Engineering a nanobody against the toxin RelE

The surface of the bacterial addiction module toxin RelE covered by this nanobody is largely helical, bordered by loops and strands, and mixes charged side chains with hydrophobic ones. All structures and binding outcomes here are predictions from modeled interfaces, not measurements.

The target sequence is MHMKRLFWIGSSREDLKEFPDEVRNEMGHGLYLAQMGERHNHAKTLSGLGSAKIIEIRENDRSGTYRVVYSVEMEEFIFVLHAFQKKSKSGISTPKQDVNLIKRRLKEAESLYKELTRENNNEKKDQI

The starting nanobody is QVQLQESGGGLVQAGGSLRLSCAASGRTLSSLTMGWFRQAPGKEREFVTAISGSRGSPNYADSVKGRFTISRDNAKNTAYLQMNSLKPEDTAVYYCAGFQFGRGDPGFFYSYWGQGTQVTVSS

Backbone model:
Amino acid sequence: MHMKRLFWIGSSREDLKEFPDEVRNEMGHGLYLAQMGERHNHAKTLSGLGSAKIIEIRENDRSGTYRVVYSVEMEEFIFVLHAFQKKSKSGISTPKQDVNLIKRRLKEAESLYKELTRENNNEKKDQI
Amino acid sequence: QVQLQESGGGLVQAGGSLRLSCAASGRTLSSLTMGWFRQAPGKEREFVTAISGSRGSPNYADSVKGRFTISRDNAKNTAYLQMNSLKPEDTAVYYCAGFQFGRGDPGFFYSYWGQGTQVTVSS
């Protein structure tokens, strides 16, 4: 099994570390599945971002709903773009500020991808 | 340190069933994501199934959905893989795996592997 490499964009790693233990562990499981080309049962394509390859995992807790957003758009890589809590109050869709942050971090991930593929291996070879 | 021991492999005819067991020692199973992987001769190891330790959420590779069921018995510190409707393409060495995700670092994990058990499905 070829495992995709995982990278954290911005503060996404530190933000995820602050989730409640059970949520954090389930998100870790979900990200591990993503590295294997699988999807967590609670993962969905995040619509409205202009890409079908942006995925959101949602996990509920008594303190609210937690979300992790990552990209599978760049071959061989998983880029974790954002981790956040949607509090238990009303509000169904992803807040505009979170959408904007995800879009900005996707551009950061694309830039990092170009550097990684230019420095590491010939992208015509499927190895490392 | 966690050690994993598989059992239950063997020879079975197509359409048959087997149940694999994975006993863990050195740590309680409840803190680990448990999974099964398989490797056929000349092929890369592939994911079969996993079940999370935190919420017991199972996930299956498409090729085994509806035929294989993962479960765990934390009192016996054992994970199980029930394999039904077996096909010749299920022939492989099956490895039990345990994953401990970092408590303060979800992108960091430790993996533990058993030695594997042979499953052979004849037509």

Numbering runs sequentially along each chain, not by an antibody scheme. Initially, the binder's CDR2 loop meets the target's Glu26 and Asn41, CDR3 lies against its Tyr32 and Arg13, and framework residues cover its Met36. Each candidate carries mutations made to the baseline, the best binder so far.

Candidate 1. Ala50 to Pro in CDR2 accompanies Asp105 to Gln and Phe109 to His in CDR3. Scoring this combination suggests much poorer binding. Ala50 only grazes the target's His29, but Asp105 forms a salt bridge with its Arg13, and Phe109 rests on its Met3 and Tyr32. The variant has no reliable pose, so lost charge, reduced hydrophobicity and backbone strain remain possible causes. The baseline stays.

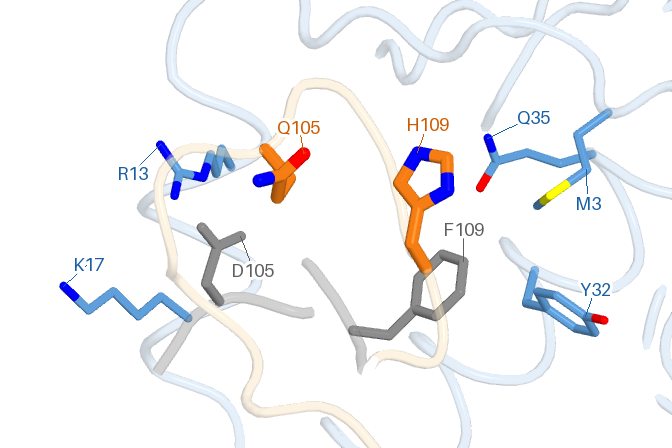
Phe109 to His and Asp105 to Gln with the target's Met3, Arg13 and Tyr32; in all close-ups, old side chains are gray, new ones orange and target residues blue. In every panel, a dashed line is a polar contact in that particular model; a bond that most other predictions lack is treated as absent in the text.

Candidate 2. Predicted binding by the variant with Gly53 to Arg, Phe99 to Val and Phe109 to Tyr far surpasses that of the baseline. In CDR2, Arg53 lies against the target's Asn25, where glycine made no lasting contact. In CDR3, Val99 and Tyr109 both keep contact with the target's Tyr32, although position 109 leaves its Met3. Added reach and a less crowded fit may both help, but no mutation is isolated. All three are carried forward.

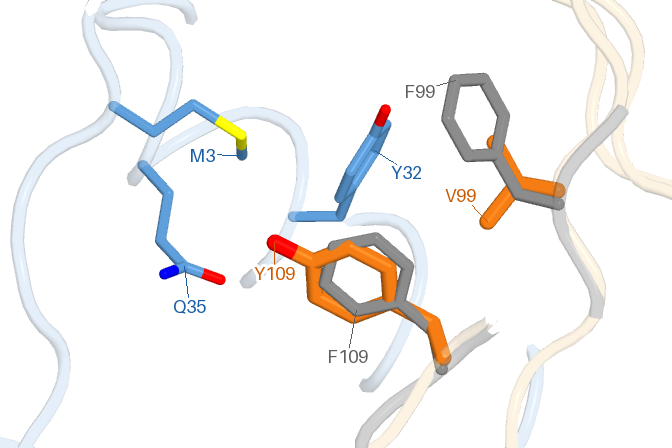
Phe109 to Tyr and Phe99 to Val with the target's Met3, Tyr32 and Gln35.

Candidate 3. In the computational screen, Arg53 to Lys, Gly104 to Leu and Pro106 to Leu are together predicted to weaken binding greatly. Besides Arg53's contact with the target's Asn25, the baseline has Pro106 nestled against its Trp8, Leu16, Lys17 and Arg24, while Gly104 hardly touches it. Replacing glycine and proline may reshape CDR3, though no dependable pose emerges to show this. None is kept.

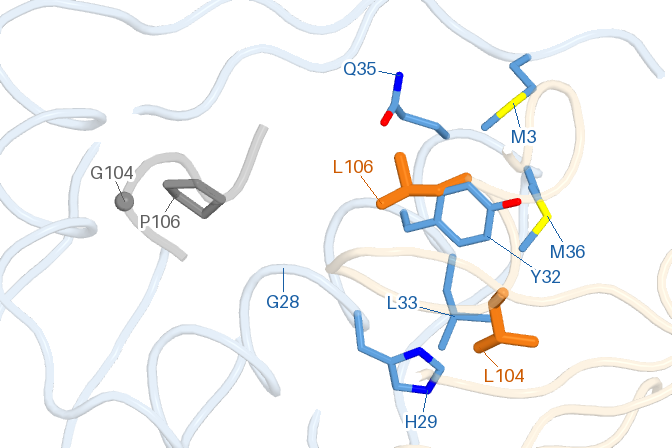
Pro106 to Leu and Gly104 to Leu, laid onto the baseline pose, with target residues including Met3, His29 and Tyr32.

Candidate 4. The modeled complex suggests that Ser57 to Thr, in CDR2, leaves binding about unchanged. Serine hydrogen-bonds to the target's Asn41, whereas threonine bonds to its Glu26 and leans on its His40. The binder's Arg55 also gains a salt bridge with the target's Asp61. These exchanges seem to balance, and the baseline keeps serine.

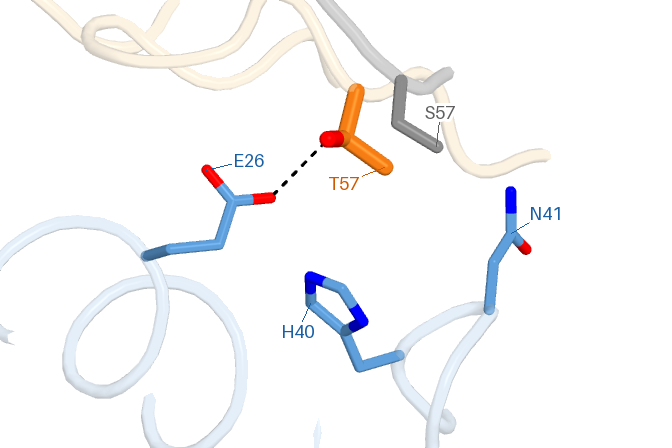
Ser57 to Thr with the target's Glu26, His40 and Asn41.

Candidate 5. Scoring Ser52 to Pro, Gly104 to Tyr and Pro106 to Ile suggests much poorer binding. Ser52, in CDR2, hydrogen-bonds to the target's Glu26 and touches its His29, and proline lacks the hydroxyl for that bond. The glycine and proline of CDR3 are also replaced again. With no reliable pose, the causes cannot be separated, and the baseline stands.

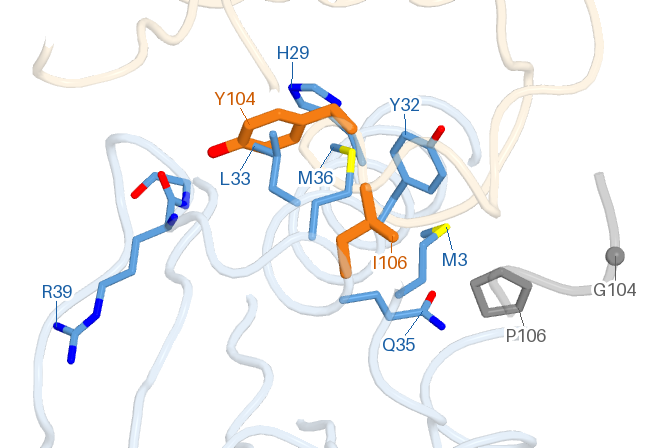
Pro106 to Ile and Gly104 to Tyr, laid onto the baseline pose, with target residues including His29, Tyr32 and Met36.

Candidate 6. Predicted binding by the Ser111 to Trp variant trails that of the baseline. This CDR3 serine only brushes the target's Tyr32, while tryptophan presses on both its Tyr32 and Met3. The added contact does not explain the decline, although the large ring may crowd its neighbors. Serine stays.

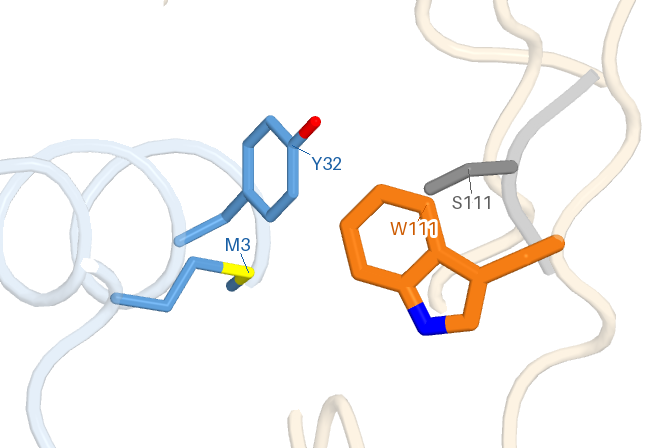
Ser111 to Trp with the target's Met3 and Tyr32.

Candidate 7. In the computational screen, Phe101 to Ile in CDR3 is predicted to strengthen binding. Phenylalanine covers the target's Gly28, His29 and Tyr32, and isoleucine keeps only Gly28 and His29. However, the binder's Thr33 gains a hydrogen bond to that histidine, and its Tyr109 reaches the target's Met3. A smaller hydrophobic group may let the loops settle against the helix. This becomes the baseline.

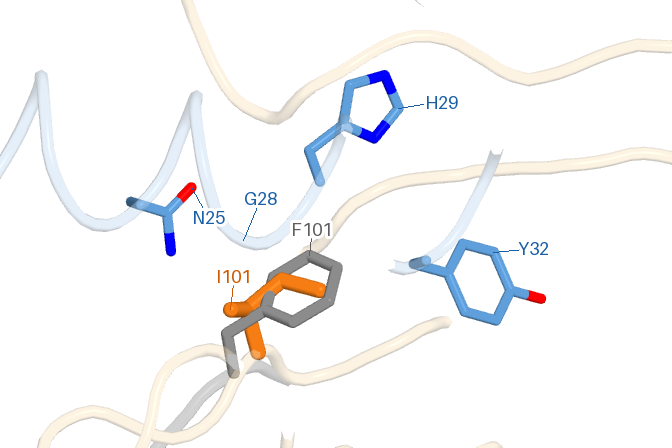
Phe101 to Ile with the target's Gly28, His29 and Tyr32.

Candidate 8. The modeled complex suggests that Asn59 to Met with Pro106 to Gln loosens binding greatly. Asn59, in CDR2, touches the target's Leu33 and hydrogen-bonds to its Asn41 and Arg39 backbone, bonds that methionine is ill equipped to make. Glutamine puts a flexible polar group where proline meets the target's Trp8 and Leu16. Either could matter, but the pose is uncertain, and both are dropped.

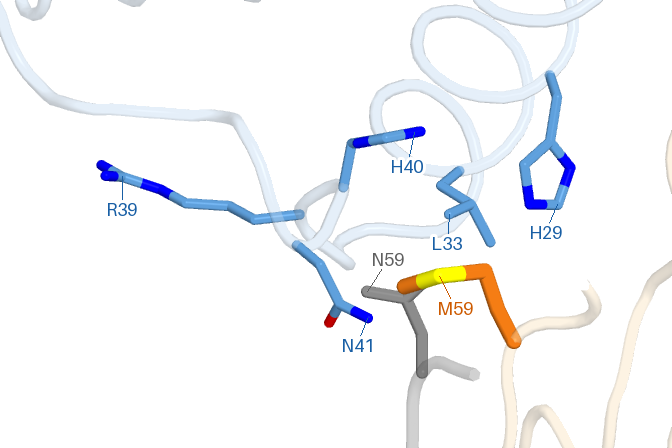
Asn59 to Met with the target's Leu33, Arg39 and Asn41.

Candidate 9. Scoring Arg55 to Phe, in CDR2, suggests much poorer binding. Arginine lies along the target's Glu26 and hydrogen-bonds to its Asn60 backbone, whereas phenylalanine finds no stable contact. Hydrogen bonds to the target's His29 and Met1 also disappear elsewhere. This acidic region apparently favors a long, positively charged donor over a nonpolar ring. Arg55 is retained.

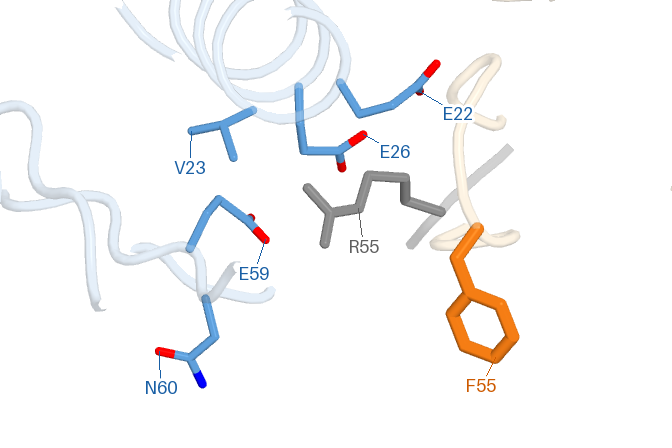
Arg55 to Phe with the target's Glu26, Glu59 and Asn60.

Candidate 10. Predicted binding by the variant with Ser52 to Thr and Pro58 to Lys, both in CDR2, falls far behind that of the baseline. Thr52 preserves serine's contacts with the target's Glu26 and His29, and Lys58 keeps the backbone hydrogen bond to its Asn41. Elsewhere, bonds to the target are both gained and lost, including the loss of Arg53's bond to its Asn25. The contacts do not readily explain so large a drop. Neither mutation is kept.

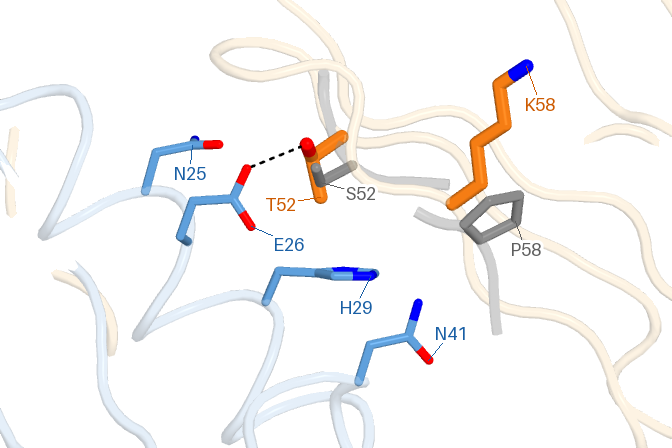
Ser52 to Thr and Pro58 to Lys with the target's Glu26, His29 and Asn41.

Candidate 11. In the computational screen, Pro58 to Lys with Tyr109 to Arg is predicted to leave binding about unchanged. Lys58 again keeps its backbone bond. Arg109 stays on the target's Tyr32 and trades contact with its Met3 for a hydrogen bond to its Gln35. Lysine's tolerance here casts suspicion on Thr52 in the previous candidate, unless Arg109 is compensating. The baseline is unchanged.

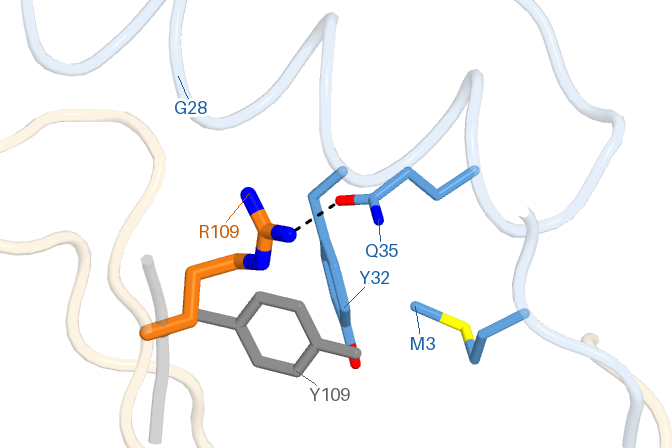
Tyr109 to Arg with the target's Met3, Tyr32 and Gln35.

Candidate 12. The modeled complex suggests that Ala50 to Pro with Ser52 to Arg loosens binding greatly. Ala50 skims the target's His29 and Leu33, and Ser52 bonds to its Glu26. Arginine complements glutamate in charge but may not fit, while proline may distort the backbone. No trustworthy pose distinguishes these possibilities, and both are discarded.

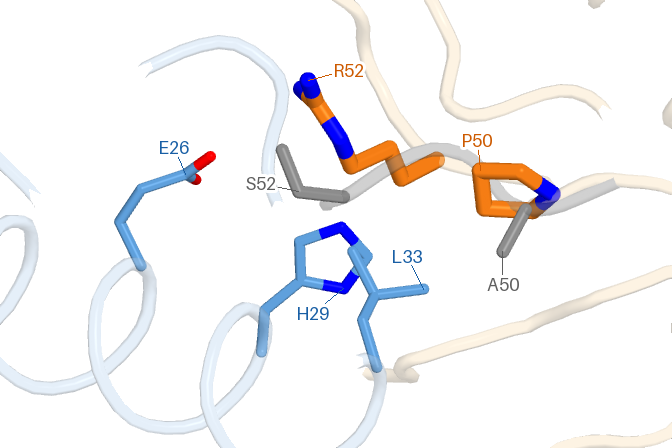
Ser52 to Arg and Ala50 to Pro, laid onto the baseline pose, with the target's Glu26, His29 and Leu33.

Candidate 13. Scoring Arg55 to Val, Asn59 to Arg and Ile101 to Thr suggests much poorer binding. The original residues meet the target at Glu26 and Asn60, at the loop bearing Asn41, and at Gly28 and His29, respectively. The variant has no reliable pose. Losing Arg55 is a plausible cause, given candidate 9, but the others may contribute. The baseline holds.

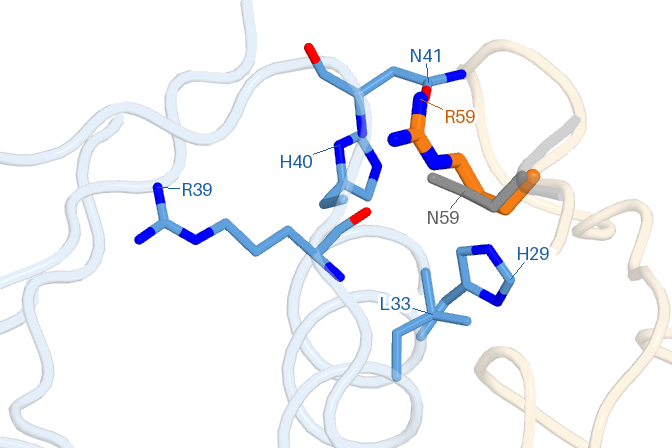
Asn59 to Arg, laid onto the baseline pose, with the target's Leu33, Arg39 and Asn41.

Candidate 14. Predicted binding by the variant with Ala50 to Ser, Arg53 to Thr and Arg103 to Tyr trails that of the baseline. Ser50 gains a hydrogen bond to the target's His29, and Tyr103 in CDR3 preserves a backbone bond to its Arg24. In the current baseline, Arg53 forms salt bridges with the target's Asp21 and Glu22 and bonds to its Asn25, all of which threonine loses. That is the likeliest cause, though it is not isolated. None is adopted.

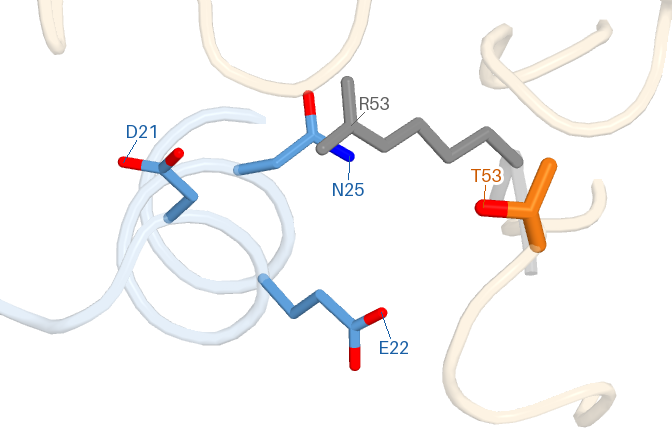
Arg53 to Thr with the target's Asp21, Glu22 and Asn25.

Candidate 15. In the computational screen, Val99 to Met is predicted to weaken binding greatly. Both side chains touch the target's Tyr32, but with methionine the binder's Pro106 leaves the target's Leu16 and Arg24, while its Phe108 meets the target's Gly28 and Leu31. The longer side chain appears to rearrange CDR3. Valine remains.

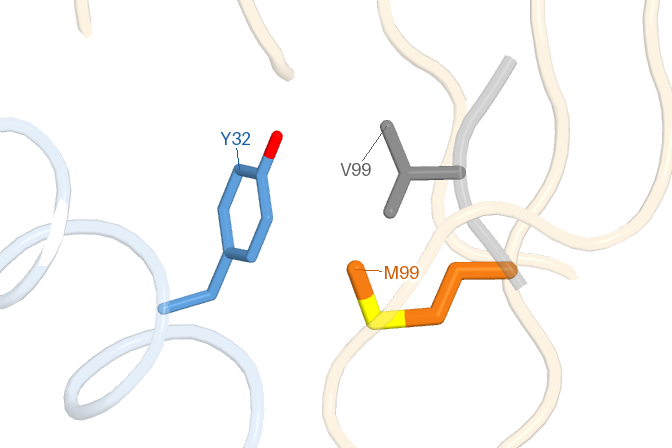
Val99 to Met with the target's Tyr32.

Candidate 16. The modeled complex suggests that Thr33 to Asn, in CDR1, with Ser57 to Thr tightens binding. Asn33 still touches the target's His29 but moves its hydrogen bond from there to Asn25. Thr57 again exchanges the target's Asn41 for Glu26 and His40, and the binder's Ser54 gains bonds to the target's Asn25 and Glu22 backbone. Thr57 alone is neutral on an earlier baseline, which points toward Asn33, although the pair may cooperate. Both are kept.

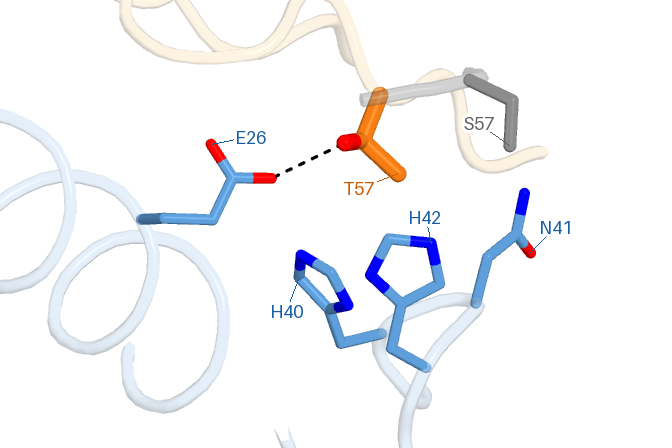
Ser57 to Thr with the target's Glu26, His40 and Asn41.

Candidate 16 is the best design overall, with a confidently modeled interface and predicted binding far better than at the start. It carries Asn33, Arg53, Thr57, Val99, Ile101 and Tyr109.

Its sequence is QVQLQESGGGLVQAGGSLRLSCAASGRTLSSLNMGWFRQAPGKEREFVTAISRSRGTPNYADSVKGRFTISRDNAKNTAYLQMNSLKPEDTAVYYCAGVQIGRGDPGFYYSYWGQGTQVTVSS

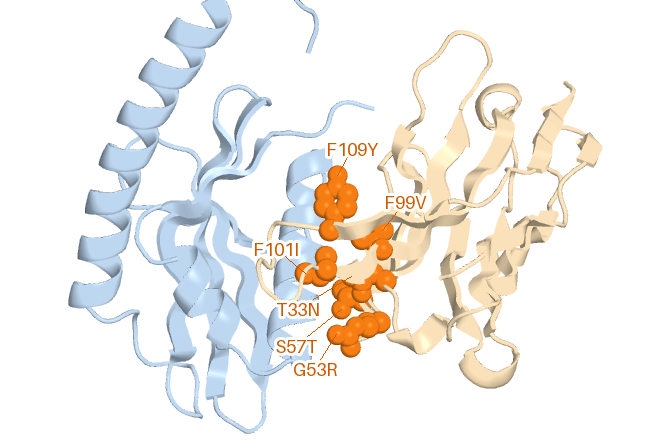
The final complex, with the target pale blue, the binder pale orange and side chains that differ from the start as orange spheres.

On the polar side of this surface, the predictions favor long, positive side chains and compact hydrogen-bonding ones. The binder's Arg53 faces the target's Asp21 and Glu22, and its Arg55 faces Glu26, Glu59 and Asp61. The binder's Asn33, Ser52, Ser54 and Thr57 bond around the target's Asn25 and Glu26, while its Asn59 holds the Arg39 backbone.

Around the target's Gly28, His29 and Tyr32, the predictions favor modest, branched hydrophobic residues, Val99 and Ile101 in the binder, with Tyr109 alongside. The binder's Pro106 covers the target's Trp8 and Leu16, and its framework Phe37 and Phe47 cover Met36.

The models disfavor phenylalanine at binder position 55, methionine at 99 and tryptophan at 111. Replacing Ser52, Asn59, Gly104 or Pro106, or placing proline at 50, also fares poorly, although these mutations are tested only in combination. Overall, matching charge and fit appears more useful here than adding bulk.